# Fitting a nanobody to a mixed surface on a plant glutaredoxin

A surface that mixes oily side chains with charged ones poses an awkward chemical problem. Covering nonpolar groups is favourable, but stripping water from nearby charges is costly unless they find new partners. The site considered here, on a glutaredoxin domain-containing protein from Pentapetalae, presents that mixture across strands, helices and loops.

The target sequence is: MVAESAVVVVGRRGCCMSHVAKRLLQGLGANPAVFEVDDKCEDDVLVELRAAELPVVFVGGRWLGGLDRIMASHITGELTPLLKQAGALWL

The starting binder, a 117-residue nanobody, is: EVQLVESGGGLVQPGRSLTLSCAASGSIDDTYWMGWYRQAPGKQRELVAAIRKRNPLIADSVKGRFTISRDNAKNSIYLQMNSLRPEDTALYYCARSEEDPFQPSYWGQGTQVTVSS

Predicted structure:
């Protein structure tokens, strides 16, 4: 399987935190697909995605967490191996 | 088990609109994500929009131009595509997902959309 993106970011329309998540992942060499949620639908979509808040990130089809989880994983050095494992990094 | 049948594709000029329809033979009730995916030549299939209940997810690349909707009485979903561009040329698929809108379990056969002068 050749994927242009194995990473998905779901965020609120106009949210700068979704942009932060996108840029962090791009800086690591990933090409995330970004989806927007209307703010009127945010609470319902959170329930349906089983997420506590937006933005939420999926790696390799698995829910990874929100922005704070992504940042923590980056700081600990765990994020790059997860992206490699999912086939999300270009070489 | 579900069968999904797409319709409404065709050849259109840039700037025009199309509405795609997906009729289902099995349940697509509120417990499932329904989605529209597309695959352009030489590219991977990508999610364009998904909906569960009345709550849409829209890909950033088509926001403001495409709208997904659902009609439970007709057991159908739709993709309204406005301001079409040549980059929207692709084979468009309807799909059903259980819990993860990014991992469909059932796919339609696809309907071709070609945007060209």
């Amino acid at each position: 399987m050749v994927a242009e993106s194995a990473v998905v970011v779901v965020g609120r329309r106009g949210c700068c935190m979704s942009h932060v998540a996108k840029r962090l992942l791009q800086g690591l060499g990933a090409n995330p697909a970004v989806f927007e949620v209307d703010d009127k639908c945010e609470d319902d979509v959170l329930v349906e995605l089983r997420a506590a808040e937006l933005p939420v990130v999926f790696v390799g089809g698995r829910w990874l967490g929100g922005l704070d989880r992504i940042m923590a994983s980056h700081i600990t050095g765990e994020l790059t191996p997860l992206l490699k494992q999912a086939g999300a990094l270009w070489l | 088990e579900v069968q999904l049948v797409e319709s409404g594709g065709g050849l259109v000029q840039p700037g025009r609109s199309l509405t795609l329809s997906c009729a289902a033979s099995g349940s697509i009730d509120d417990t499932y994500w329904m989605g529209w995916y597309r695959q352009a030549p030489g590219k991977q299939r990508e999610l364009v929009a998904a909906i569960r209940k009345r709550n849409p997810l829209i890909a950033d690349s088509v926001k403001g131009r495409f709208t997904i909707s659902r009609d439970n009485a007709k057991n159908s979903i739709y993709l309204q595509m406005n301001s079409l561009r040549p980059e929207d040329t692709a084979l468009y698929y309807c799909a059903r997902s259980e819990e993860d809108p990014f991992q469909p379990s059932y796919w339609g056969q696809g309907t071709q959309v070609t945007v060209s002068s």

All structures and effects on binding are computed, and none has been tested experimentally. Residues are numbered sequentially along each chain, without an antibody numbering scheme. Each candidate is made from the best design so far and compared with it.

## 1. E99Q

Does E99Q, in the binder's CDR3 loop, favour or disfavour binding? It is predicted to do neither. Glutamine keeps glutamate's size and removes its charge, but neither version settles into a reliable position on the target, so contacts explain little. The starting design stays.

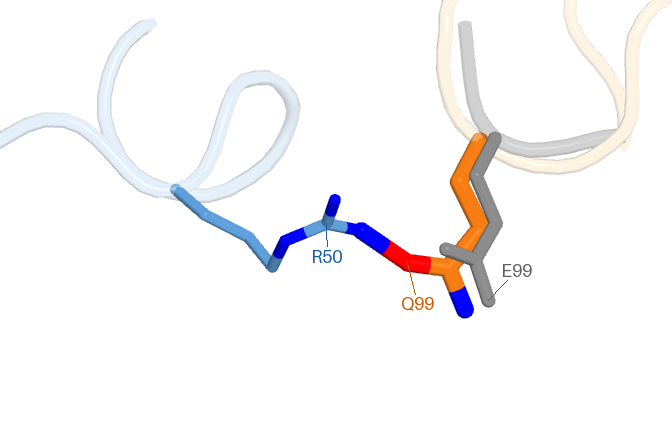
E99Q is shown near target Arg50, with the old side chain in gray, the new one in orange and the target in blue. Dashes in these pictures mark polar contacts in a single prediction; a bond that most other predictions lack is treated as absent in the text.

## 2. A59V

Would you expect A59V, in CDR2, to destabilise the complex? Yes, the complex is predicted to be less stable. Valine adds branched bulk beside the backbone, though without a trustworthy docking arrangement the cause is unclear. Ala59 is kept.

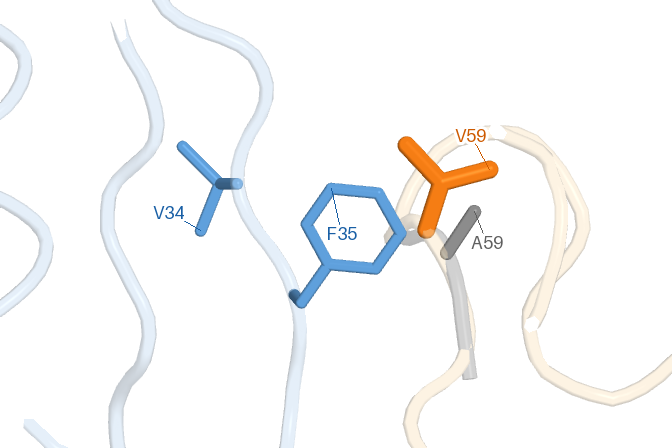
A59V is shown with target Val34 and Phe35.

## 3. L57W/P101A

Briefly, what does L57W/P101A do to binding? It impairs predicted binding and is dropped. CDR2 gains a large aromatic ring while CDR3 loses a stiffening proline. Either could be responsible, and the binder's placement remains uncertain.

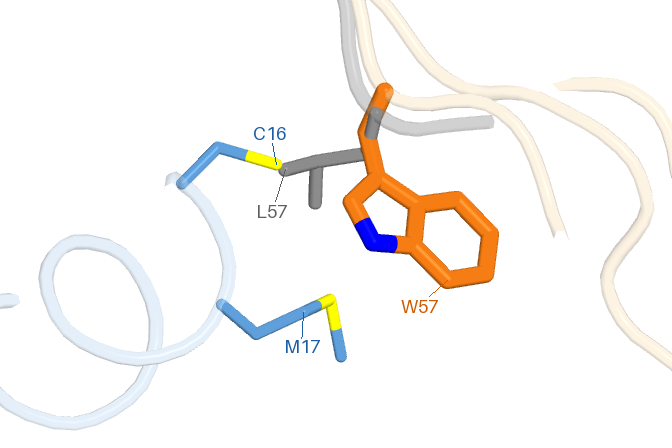
L57W is shown with target Cys16 and Met17, with the old binder laid onto the new pose.

## 4. R52V

Does R52V, in CDR2, favour or disfavour binding? It is predicted to favour binding, and this becomes the best design so far. The nanobody now has a well-defined position, with its Val52 resting against Glu48 on a target helix.

Arginine might seem the natural neighbour for glutamate, but opposite charges help only when the geometry fits. A compact valine may let the loop approach the helix, where the binder's adjacent Lys53 forms a salt bridge with Glu48.

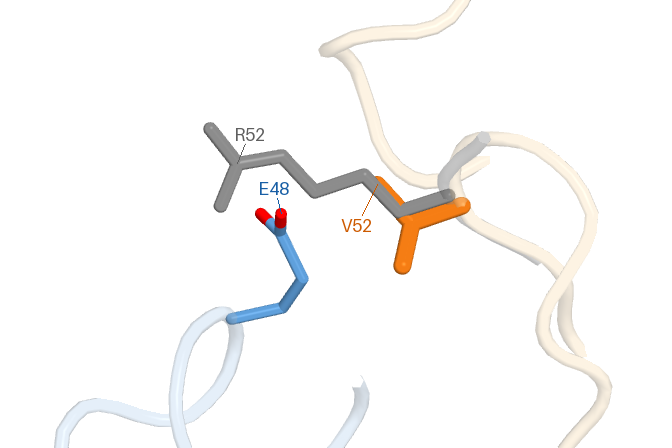
R52V is shown beside target Glu48.

## 5. F102I

Would you expect F102I, in CDR3, to destabilise the complex? Yes, the predicted loss is large. The binder's Phe102 lies against target Val8, Val10, Phe35 and Phe58, a hydrophobic patch on the strands. With isoleucine, the model no longer places the binder reliably. Isoleucine is also oily, but probably lacks the reach and flat face needed to cover this patch. Phe102 stays.

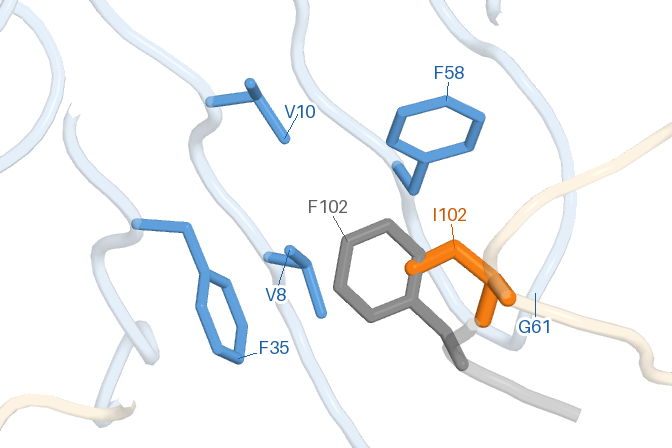
F102I is shown with target Val8, Val10, Phe35, Phe58 and Gly61.

## 6. N55L

What does N55L, in CDR2, mean for binding? It has essentially no predicted effect. The binder's Asn55 touches target Cys41 and Asp44, and leucine keeps both while also reaching Val45. Elsewhere, binder Gln44 loses contact with target Ala3. The extra nonpolar contact brings no net advantage, so Asn55 remains.

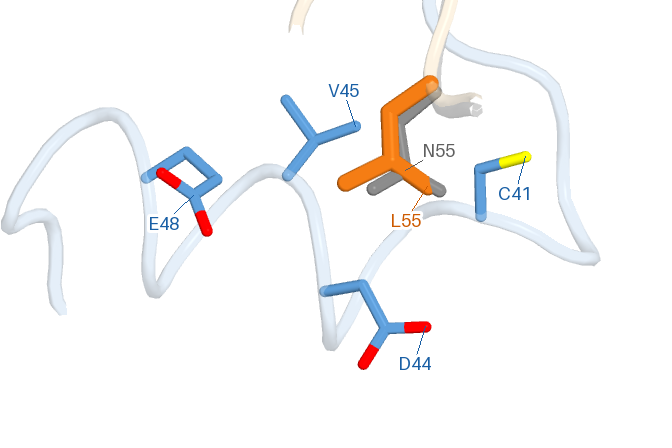
N55L is shown with target Cys41, Asp44, Val45 and Glu48.

## 7. I58Y

Does I58Y, in CDR2, favour or disfavour binding? It does neither in the prediction and is not kept. Binder residue 58 makes a backbone-to-backbone hydrogen bond with target Glu36 in both versions, although binder Gln44 again parts from target Ala3. A main-chain bond can survive a change of side chain, which may explain the tolerance.

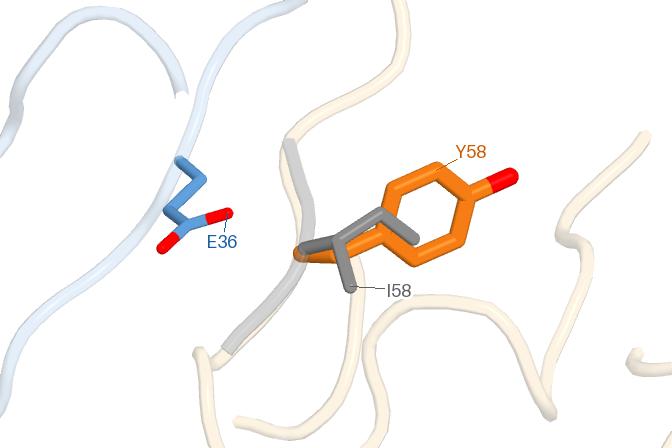
I58Y is shown beside target Glu36.

## 8. V52R/I58Y

Would you expect V52R/I58Y to destabilise the complex? Yes, modelled stability falls, and the pair is set aside. The binder's position becomes uncertain, so neither its packing against target Glu48 nor its backbone bond to Glu36 can be assigned. Since I58Y alone changes little, the return of the long, charged arginine at position 52 is the likelier cause.

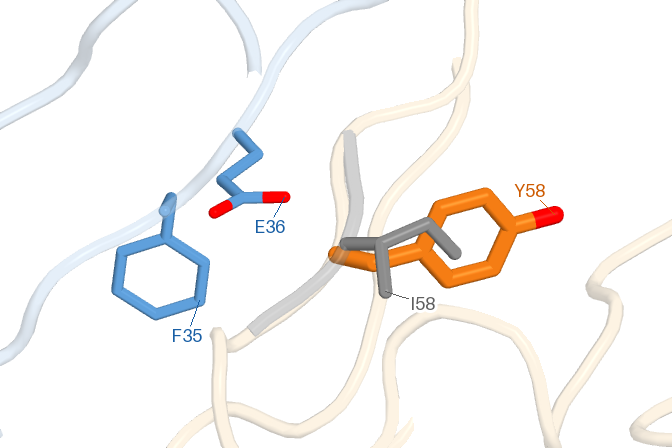
The I58Y edit is shown with target Phe35 and Glu36.

## 9. R54K

In short, how does R54K affect binding? Predicted binding is about the same, and Arg54 stays. Both positively charged side chains merely graze target Cys41, suggesting that this CDR2 position is peripheral. Binder Gln44 loses its contact with target Ala3, and binder Glu99 its salt bridge with target Arg50, at no evident cost.

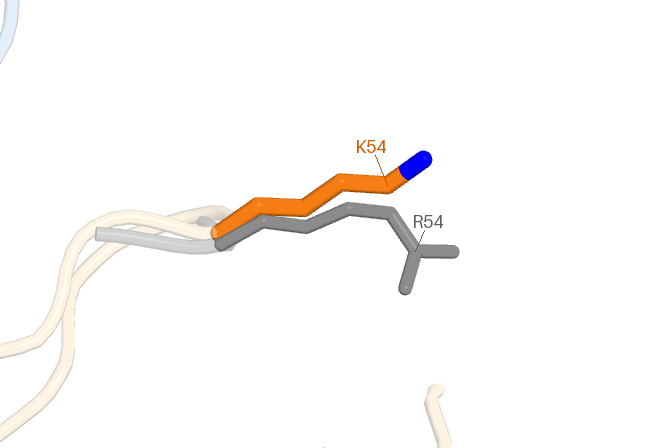
R54K is shown with no target residue close enough to be drawn.

## 10. F102Y

Does F102Y favour or disfavour binding? It is predicted to disfavour binding strongly and is discarded. Tyrosine adds only a hydroxyl to the ring that sits against target Val8, Val10, Phe35 and Phe58, yet no dependable binding arrangement remains. The patch may offer that hydroxyl neither room nor a hydrogen-bond partner.

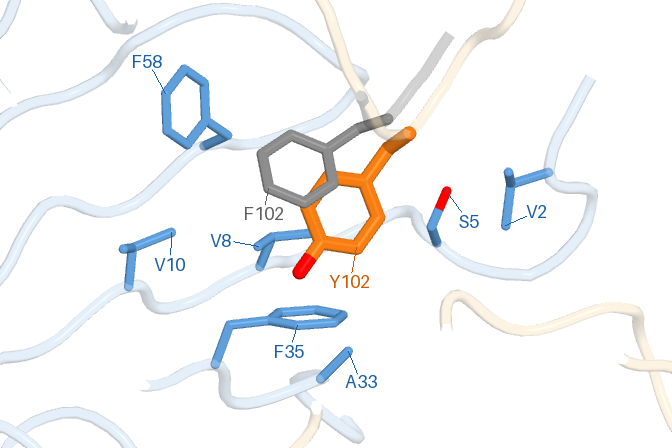
F102Y is laid onto the earlier design's pose, among target residues including Val8, Val10, Phe35 and Phe58.

## 11. K53H/N55I

Would you expect K53H/N55I to destabilise the complex? Yes, it is computed to be less stable, and neither edit is kept. Beforehand, binder Lys53 pairs with target Glu48, and binder Asn55 touches target Cys41 and Asp44. Afterwards, the docking is unreliable.

Histidine is shorter than lysine and mostly neutral, so a lost salt bridge is plausible. However, isoleucine branches closer to the backbone than the leucine tolerated at position 55, and could also be at fault.

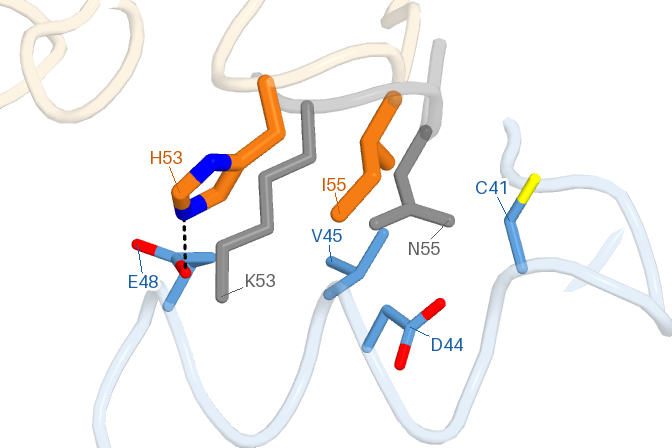
K53H/N55I is shown with target Cys41, Asp44, Val45 and Glu48.

## 12. F102Q

Briefly, what does F102Q do to binding? It severely impairs predicted binding. A flexible polar amide replaces the ring on the target's hydrophobic patch, and the binder loses its defined position. Together with the isoleucine and tyrosine results, this suggests that the patch needs both phenylalanine's shape and its nonpolar character. Phe102 is retained.

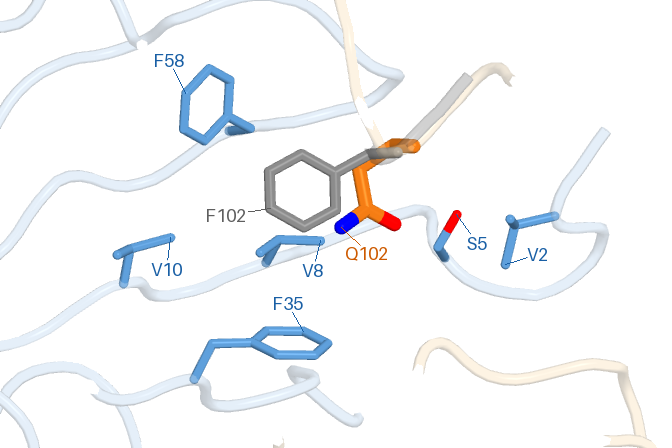
F102Q is laid onto the earlier design's pose, among target residues including Val8, Val10, Phe35 and Phe58.

## 13. L57G

Does L57G favour or disfavour binding? It strongly disfavours binding in the model and is dropped. The binder's Leu57 leans on target Phe35, whereas the glycine variant has no clear placement. Removing the side chain takes away nonpolar packing and may also loosen CDR2 beside its backbone bond to the target.

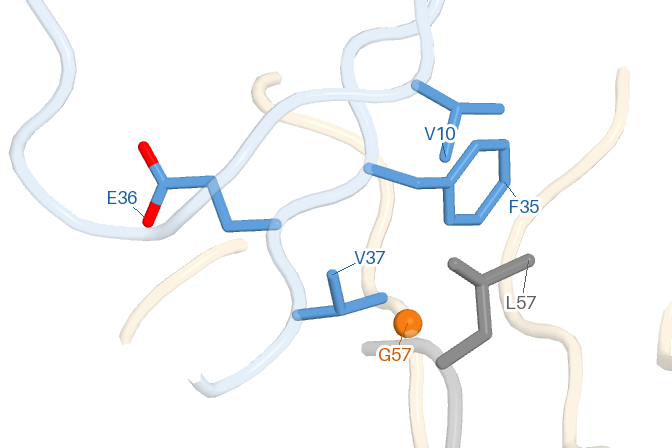
L57G is shown with target Val10, Phe35, Glu36 and Val37.

## 14. L57I/I58R

Would you expect L57I/I58R to destabilise the complex? No, it is predicted to stabilise it, and both edits join R52V in the best design so far. Binder Ile57 keeps the contact with target Phe35 and adds Val45, spanning strand and helix. Binder Arg58 preserves the backbone bond to target Glu36, although its charge comes near that of target Arg13.

Broader hydrophobic packing may outweigh this repulsion, but the edits arrive together, so neither can take sole credit.

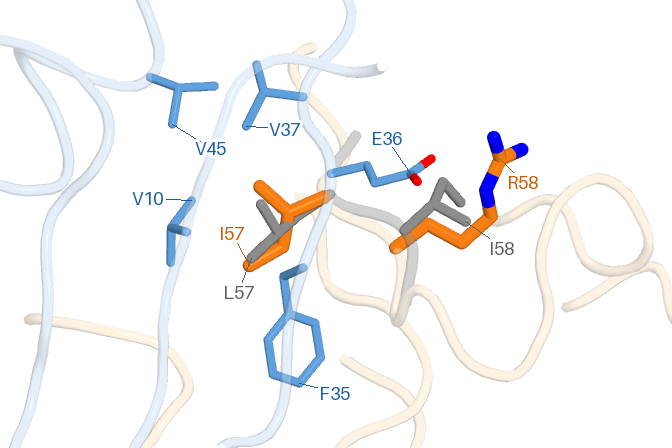
L57I/I58R is shown with target Val10, Phe35, Glu36, Val37 and Val45.

## 15. I57V

What does I57V mean for binding? It impairs predicted binding, so Ile57 stays. Valine is one carbon smaller but still touches target Phe35 and Val45.

The contact changes lie elsewhere. Binder Phe102 leaves target Phe35, and binder Gln103 loses its hydrogen bond to the backbone of target Gly61. Meanwhile, binder Arg45 gains a backbone bond to target Ala3, binder Asn55 reaches target Val45, and binder Arg58 forms a salt bridge with target Asp38. This mixed exchange does not explain the decline, though valine may fill the space less snugly.

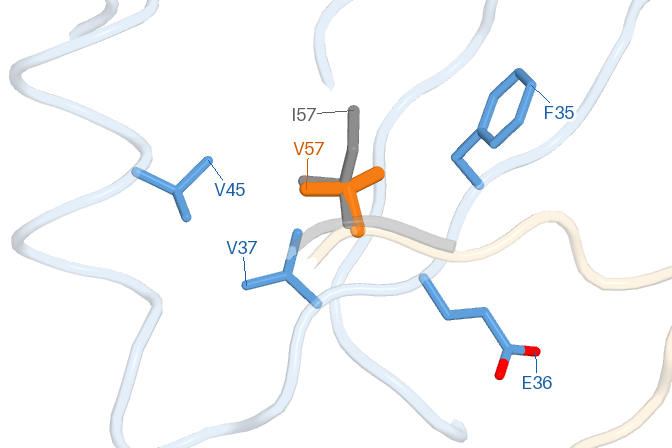
I57V is shown with target Phe35, Glu36, Val37 and Val45.

## 16. I57G

Does I57G favour or disfavour binding? It is expected to disfavour binding heavily and is rejected. No side chain remains to span target Phe35 and Val45, and the model cannot settle on a complex. The decline from isoleucine through valine to glycine suggests that this position needs enough nonpolar bulk.

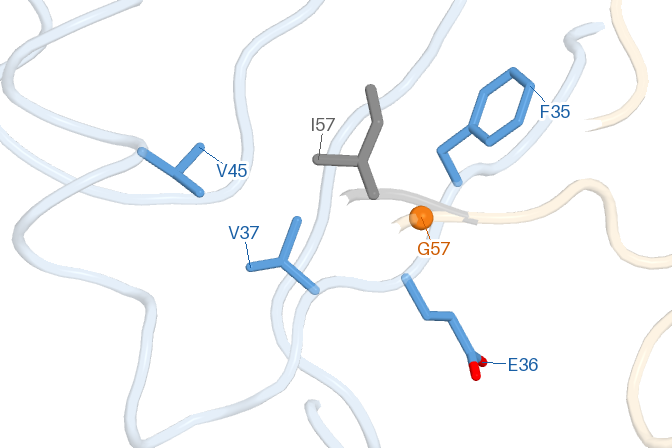
I57G is shown with target Phe35, Glu36, Val37 and Val45.

## 17. R58N

Would you expect R58N to destabilise the complex? No, predicted stability stays about the same, and Arg58 is carried forward. Asparagine keeps the backbone bond to target Glu36 and removes the positive charge near target Arg13. Binder Asp60 also gains a salt bridge with target Lys22 and a contact with Glu36. As with I58Y, the main chain seems to matter more here than the side chain.

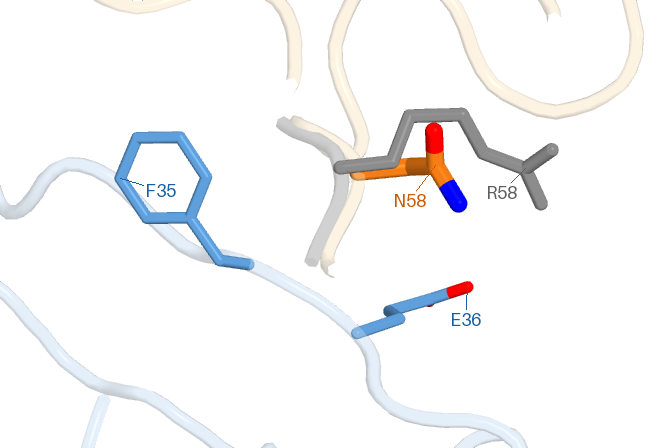
R58N is shown with target Phe35 and Glu36.

## 18. D100R

In short, how does D100R, in CDR3, affect binding? It greatly improves predicted binding and is kept. Binder Asp100 only brushes target Leu49, Phe58 and Gly61, whereas arginine lies against Gly61 and Arg62, and the nanobody shifts on the target.

Binder Lys53 now packs against target Glu48, binder Asn55 reaches target Val45, and binder Arg58 forms a salt bridge with target Asp38. In exchange, the binder's Ile57, Phe102 and Gln103 lose their respective links to target Val45, Phe35 and Gly61.

Charge alone would argue against placing arginine beside target Arg62. Its longer side chain and the rearranged interface may more than repay that cost.

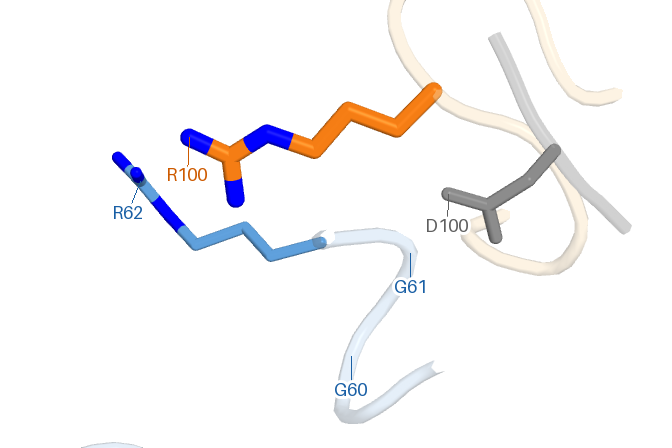
D100R is shown with target Gly60, Gly61 and Arg62, with the old binder laid onto the new pose.

## What this target wants

The best design overall is candidate 18, which carries R52V/L57I/I58R/D100R. It has a confidently modelled interface and is predicted to bind far better than the start.

Its sequence is: EVQLVESGGGLVQPGRSLTLSCAASGSIDDTYWMGWYRQAPGKQRELVAAIVKRNPIRADSVKGRFTISRDNAKNSIYLQMNSLRPEDTALYYCARSEERPFQPSYWGQGTQVTVSS

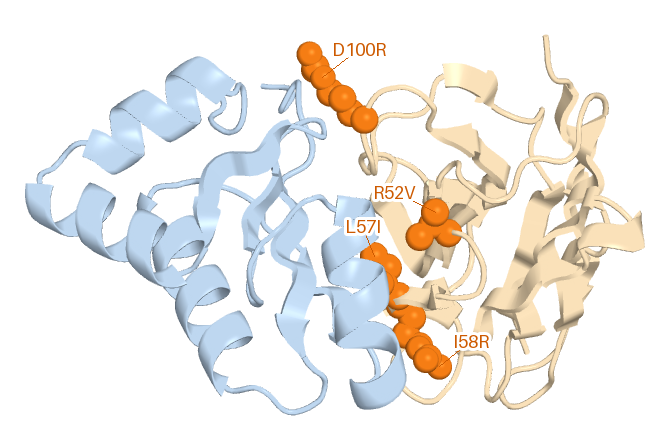
The whole final complex is shown with the target in pale blue, the binder in pale orange and the side chains of R52V/L57I/I58R/D100R as orange spheres.

The predictions favour a closely fitted hydrophobic centre. Binder Phe102 covers target Val8, Val10, Leu49 and Phe58, while binder Ile57 meets target Val10 and Phe35. Around them, the binder's Trp33 and Pro101 touch target Leu49, and its Leu47 and Ala59 touch target Phe35.

At the edges, they favour a compact valine at binder position 52, next to the Lys53 salt bridge to target Glu48, and a long arginine at position 100. Binder residues 58 and 60 form backbone bonds to target Glu36 and Val34, respectively. Position 58 accepts varied side chains, while 54 tolerates lysine and 55 leucine.

The predictions argue against restoring arginine at binder position 52, shrinking residue 57, or replacing Phe102, even with tyrosine. On this surface, nonpolar fit appears to be a better guide than charge matching alone.